# Mutating a nanobody against a DUF2218 protein

The target was a DUF2218 domain-containing protein from Actinomycetes.

Target sequence: MTFVSEGTSATDRAERYGSQLVKHFTHKDLEGSWEDGRGFVRFSAGLASFTAAPDALRLRVEADSEEGVERLRDVVERHLVRFGTRDELTVTWSDSGSEN

Starting nanobody, numbered sequentially along the chain: QVQLVETGGGLVQPGGSLRLSCTASGFTVRDRAMRWVRQAPGKGLEWLSGILGLRGYTTYADSVKGRFTISRDNAKNTLYLQMNSLQPDDTAVYFCAAEADPDGGVLYPGGIKLYWGQGTQVTVSS

Predicted complex (target, then binder):
């Protein structure tokens, strides 16, 4: 059973913040990449993926449990908010839900 | 230097209420998965409740759901456990605990390391 949550952070600097997120975690030896406005990081708890749009960074997290999705949302949101303190970044998430 | 200090324990009659506090230093409670755990005399550790992340997502063990409420005050860097409808079986030492790495549960396979408080005694008795 896979739980999924999607999020959005309004910013005109989505490419910068998305690539910064991926680089931060790949420097911690996690699998990930950023190319052409899209990227991902594979955590032990599950997968986070990102898409840069002109006015937002779009986020998606998925895991095998509801707690796993909550942990991924927290890790990604905490880092984005910290990186984007000057821009006062926030993240809006959908409720987590089972896809199976 | 990380420190967790529990207060608010004591003697209470059956059916009564008590509020435990856990004041943290050396880290921000908002940034860590935090939990309450208890140990009754002669028993192992029993997880009770947790709060996770910037949004304060809460979870509860079935044994306390509906009676206990976890919360936090980020301005005071303090975690709380409101305990209602207390019964003699709730008699225990109550600990707060924090995950040592805010990202540890998602970064690496393996166990989660915890910082622990020293505990506060709760006794429910006539």
């Amino acid at each position: 059973m896979t739980f999924v949550s999607e999020g959005t952070s309004a910013t005109d600097r989505a490419e910068r913040y998305g690539s910064q997120l991926v680089k931060h975690f790949t420097h911690k030896d996690l699998e990930g990449s950023w190319e052409d406005g899209r990227g991902f990081v594979r955590f032990s708890a599950g997968l986070a993926s990102f898409t840069a749009a002109p006015d937002a960074l779009r986020l998606r997290v998925e895991a095998d449990s509801e707690e796993g999705v909550e942990r991924l949302r927290d890790v990604v949101e905490r880092h984005l908010v910290r990186f984007g303190t000057r821009d006062e970044l926030t993240v809006t998430w959908s409720d987590s839900g089972s896809e199976n | 230097q990380v420190q967790l200090v529990e207060t608010g324990g004591g003697l209470v009659q059956p059916g009564g209420s008590l509020r435990l506090s856990c004041t943290a230093s050396g880290f921000t409670v908002r940034d860590r998965a935090m939990r309450w755990v208890r140990q009754a005399p002669g028993k192992g550790l029993e997880w009770l409740s947790g709060i996770l992340g910037l949004r304060g997502y809460t979870t509860y063990a079935d044994s306390v759901k509906g009676r206990f409420t976890i919360s936090r005050d980020n301005a005071k860097n303090t975690l709380y456990l409101q305990m209602n409808s207390l019964q003699p079986d709730d008699t225990a030492v109550y600990f707060c605990a924090a995950e040592a790495d805010p990202d540890g549960g998602v970064l690496y396979p393996g166990g989660i390391k915890l910082y622990w408080g020293q505990g506060t005694q709760v006794t429910v008795s006539s």

All structures and binding effects here were computed, not measured.

Step 1. R35T, L52V and L107D were predicted to be very harmful, so the starting design stayed. In that design, nanobody Leu107 lay against target Leu30 and Phe43, Leu52 against target Glu70 and Arg71, and Arg35 near the like charge of target Arg71. The mutant could not be placed reliably. Putting aspartate on a hydrophobic patch was a plausible cause, though it was not tested alone.

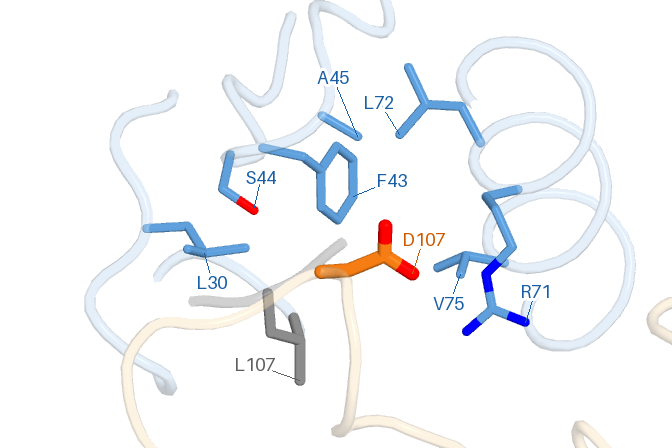
L107D near target Leu30 and Phe43, with the old side chain gray, the new one orange and target residues blue. Here and below, any dashes link polar atoms that lie close in one sampled model; the text goes by what most predictions agree on, which may be fewer bonds.

Step 2. Y57N with L107F ranked far lower than the start and was dropped. Nanobody Tyr57 had rested on target Glu70, and asparagine offered less surface. Phenylalanine kept position 107 hydrophobic but may have been too bulky. With no trustworthy model of the complex, both explanations remained guesses.

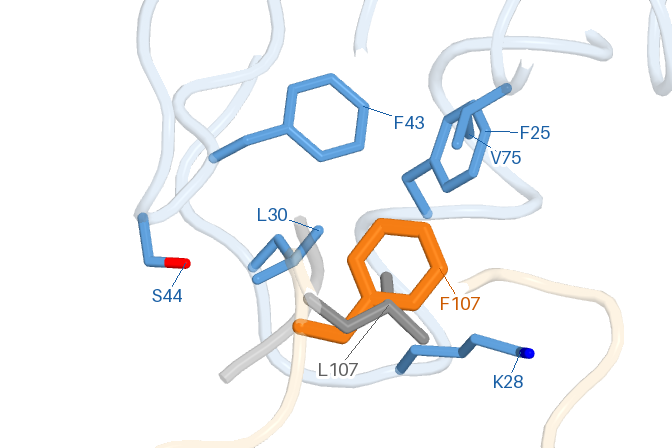
L107F beside target Phe25, Leu30 and Phe43.

Step 3. The predicted effect of L52Q and Y57K was negative, and the start remained the best design so far. Both CDR2 residues had leaned on target Glu70, and both became more polar and flexible. The mutant's binding position was uncertain, so its contacts could not show which change mattered.

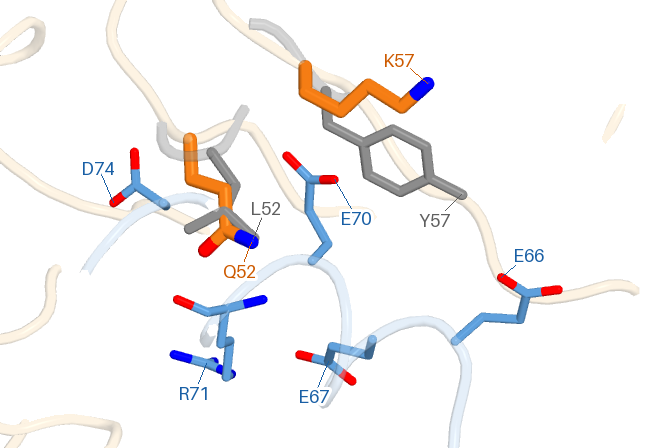
L52Q and Y57K near target Glu70 and Arg71.

Step 4. E99A and P102L, both in CDR3, ranked far lower and were discarded. Nanobody Glu99 had formed a salt bridge with target Arg71, and the Pro102 backbone had hydrogen-bonded to target Arg78. No dependable complex emerged. Alanine could not supply the charge, and replacing proline may have loosened the loop.

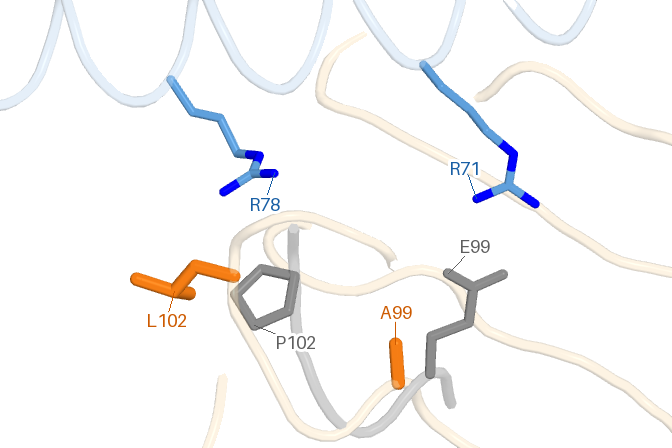
E99A and P102L with target Arg71 and Arg78.

Step 5. G105P with P109G was predicted to be very helpful and became the best design so far. Nanobody Pro109 had rested against target Ser44, whereas Gly109 hydrogen-bonded to it through its backbone. Position 105 stayed peripheral. Nearby, Leu107 gained a backbone bond to target Ser44 and Tyr108 settled on target Leu30, although Val106 lost some contacts, including those with target Phe43 and Leu72. Together, the mutations probably let CDR3 align better with the target's loop.

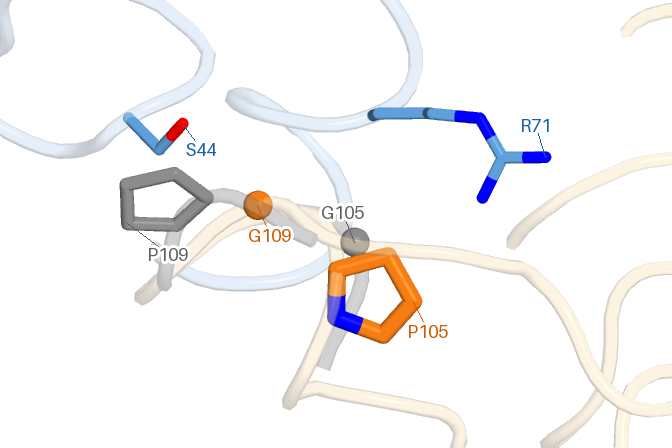
G105P and P109G with target Ser44 and Arg71.

Step 6. Y57R, V106Q and L107Q had a strongly negative predicted effect and were not kept. Nanobody Val106 had nestled against target Ala45, Arg71 and Val75, and Leu107 against target Phe25, Leu30 and Phe43. The mutant found no convincing placement, possibly because polar glutamines suited this largely oily surface poorly.

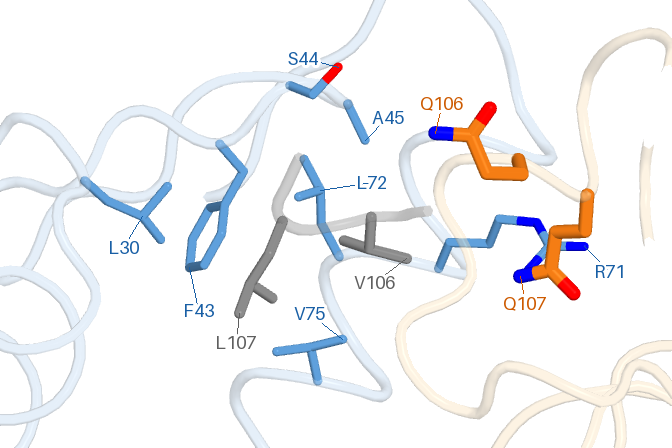
V106Q and L107Q, overlaid on the earlier design's pose, near target Leu30, Phe43 and Val75.

Step 7. L52I and G111P were predicted to be harmless but no improvement, so the step 5 design stayed. Isoleucine, similar to leucine in size and chemistry, covered target Glu70 and Arg71 as before. Nanobody position 111 had no lasting contact with the target as either glycine or proline.

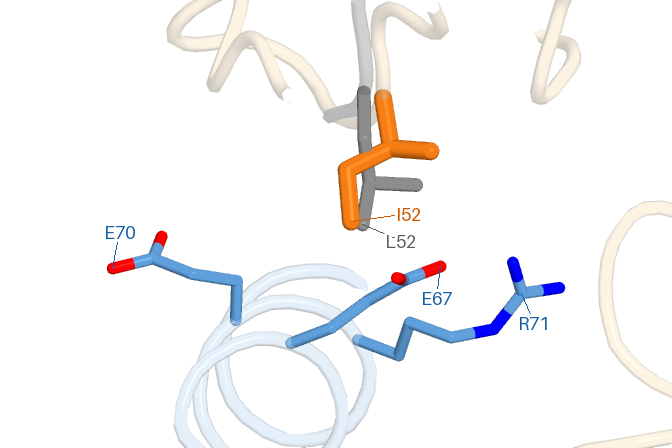
L52I beside target Glu70 and Arg71.

Step 8. Y57V with L107I ranked far lower and was set aside. The contacts explained little: nanobody Val57 still met target Glu70, and Ile107 kept leucine's partners. Elsewhere, Val106 regained target Leu72, while Pro102 lost its bond to target Arg78. Both new side chains branch close to the backbone, which may have strained the fit.

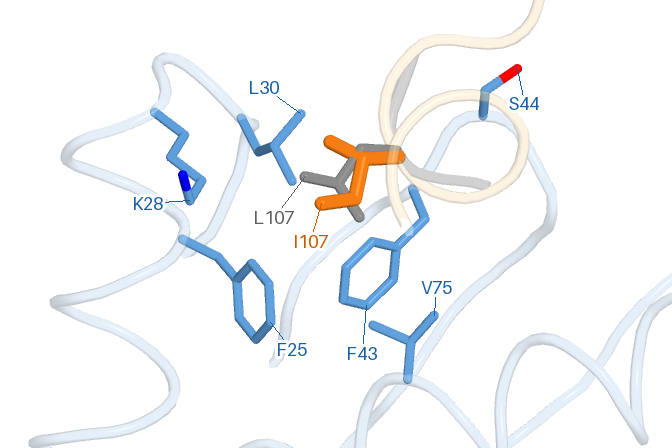
L107I among target Phe25, Leu30 and Phe43.

Step 9. A33Y and V106E were predicted to be very harmful, and neither was carried forward. Nanobody Ala33, in CDR1, had only grazed target Arg71, while Val106 had sat against target Ala45 and Val75. The complex could not be modelled with confidence. Burying glutamate's charge was a likely cost, and the large tyrosine may have added crowding.

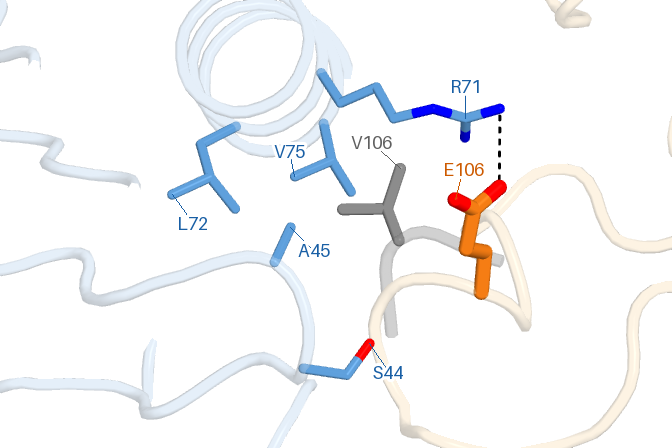
V106E near target Ala45, Arg71 and Val75.

Step 10. For A33V, L54H and Y108E, the predicted effect was strongly negative, leaving the best design so far unchanged. Nanobody His54 kept leucine's contacts with target Asp74 and Arg78 but lost Glu77. Glu108 gave up tyrosine's packing on target Leu30 and its hydrogen bond to the target Lys28 backbone, while Val33 stayed marginal. CDR3 also lost backbone bonds to target Ser44 and Ala45, suggesting damage beyond the mutated side chains.

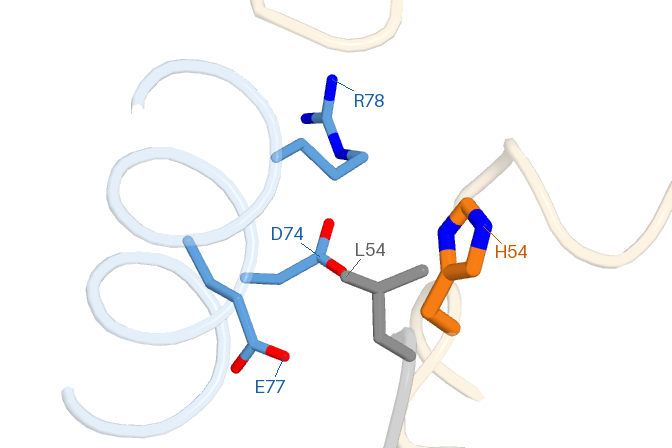
L54H with target Asp74, Glu77 and Arg78.

Step 11. L52N, L54R and Y57N ranked lower and were dropped. Nanobody Asn52 traded packing for a hydrogen bond to target Glu70, while Arg54 and Asn57 hardly reached the target. The new bond apparently could not make up for CDR2's lost contact along the target helix.

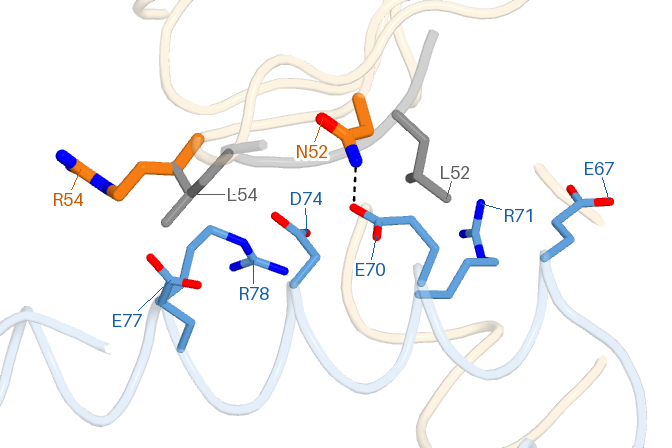
L52N and L54R near target Glu70, Asp74 and Arg78.

Step 12. L54E with D103K was predicted to be very harmful and was rejected. Nanobody Glu54 kept the backbone bond to target Asp74 but no longer lay against Glu77 and Arg78. Lys103 lost aspartate's salt bridge to target Arg78 and instead met target His79, close to the positive Arg82. Lost packing and charge repulsion may both have contributed.

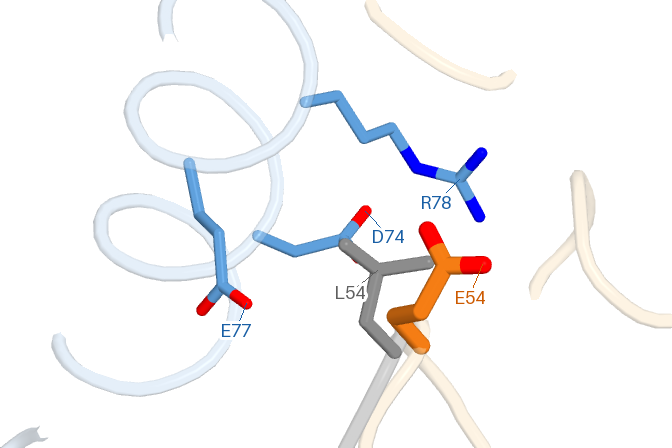
L54E beside target Asp74, Glu77 and Arg78.

Step 13. L54W, Y57R and P105G together were predicted to be neutral and were not adopted. Nanobody Trp54 hydrogen-bonded to target Glu77 and reached Val81. Arg57 formed a salt bridge with target Glu70 but approached the like-charged Arg73, while Gly105 only brushed target Ser44. Gains and costs may have cancelled, but proline at 105 was evidently dispensable in this combination.

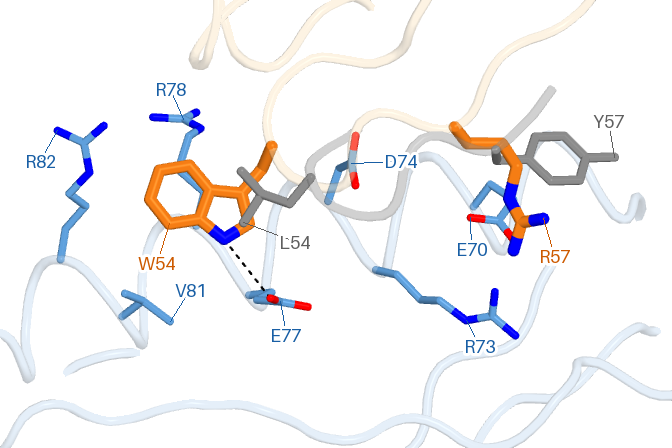
L54W and Y57R with target Glu70, Arg73, Glu77 and Val81.

Step 14. A33P with P105K ranked higher and became the best design so far. Neither position made more than a glancing contact, before or after. However, nanobody Val106 recovered its packing against target Phe43 and Leu72, so the benefit may have come indirectly, through loop shape.

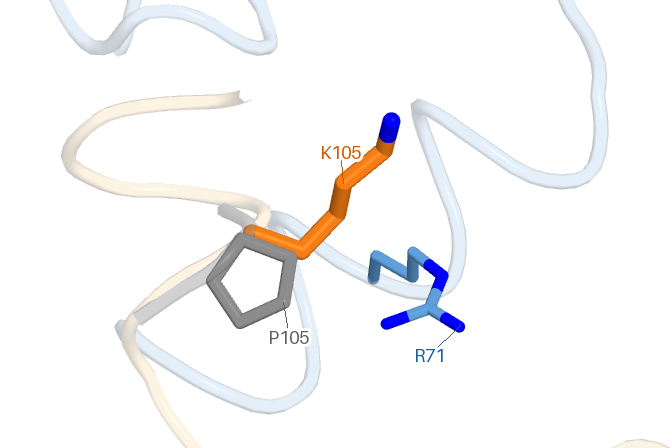
P105K near target Arg71.

Step 15. The predicted effect of G53H and Y57N was strongly negative, so the step 14 design stayed. Nanobody His53 gained a hydrogen bond to target Asp74, and Asn57 to target Glu70. Against that, Tyr57's contact with target Glu67 disappeared, as did Val106's with target Phe43. These changes hardly accounted for so large a drop; perhaps CDR2 needed glycine's flexibility at 53.

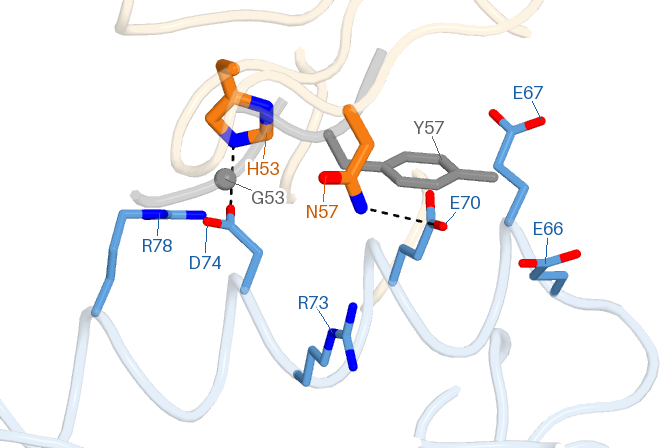
G53H and Y57N near target Glu67, Glu70 and Asp74.

Step 16. L52I, Y57K and G111P were predicted to be helpful and were kept. Nanobody Ile52 extended its packing to target Asp74, Leu54 reached target Val81, and Arg55 no longer sat close to target Arg73. Lys57 lay against target Glu70, where a positive charge plausibly suited the acidic surroundings, and Pro111 made no stable contact. L52I and G111P had been neutral in step 7, but the background had since changed, so lysine could not take sole credit.

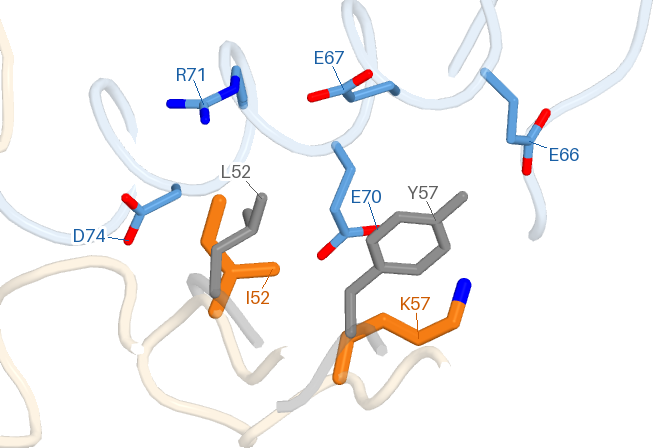
L52I and Y57K with target Glu70, Arg71 and Asp74.

The step 16 design was the best overall. Carrying A33P, L52I, Y57K, G105K, P109G and G111P, it ranked far higher than the start and had a confidently predicted interface.

Final sequence: QVQLVETGGGLVQPGGSLRLSCTASGFTVRDRPMRWVRQAPGKGLEWLSGIIGLRGKTTYADSVKGRFTISRDNAKNTLYLQMNSLQPDDTAVYFCAAEADPDGKVLYGGPIKLYWGQGTQVTVSS

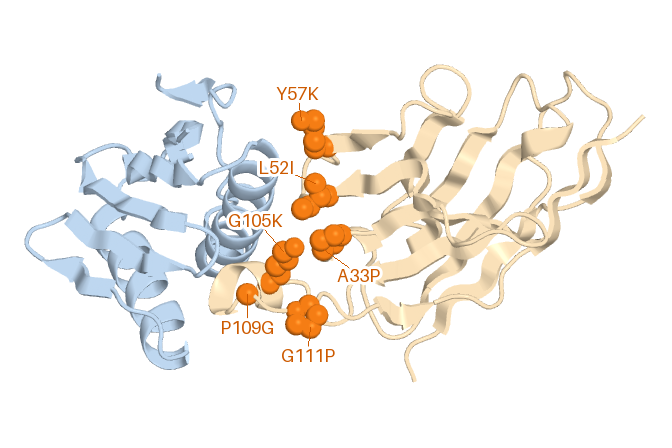
The whole final complex, with the target pale blue, the nanobody pale orange and side chains that differ from the start as orange spheres.

The predictions favored a binder that covered the target's hydrophobic patch, around Phe25, Leu30, Phe43 and Val75, with Val106, Leu107 and Tyr108 of CDR3. That loop also paired its backbone with target Ser44 and Ala45, and the largest gain came when Gly109 arrived alongside a mutation at 105. Acidic side chains at nanobody positions 99 and 103 matched target Arg71 and Arg78.

Along the target helix, the favored CDR2 had hydrophobic side chains at 52 and 54, glycine at 53, Arg55 paired with target Glu77, and tyrosine or a long positive side chain at 57. The predictions argued against polar replacements at 106 to 108, removing the acids at 99 and 103, and short side chains at 57, although all were tried only alongside other mutations. Even designs with isoleucine or phenylalanine at 107 ranked far lower, and trading CDR2 packing for new hydrogen bonds was not favored.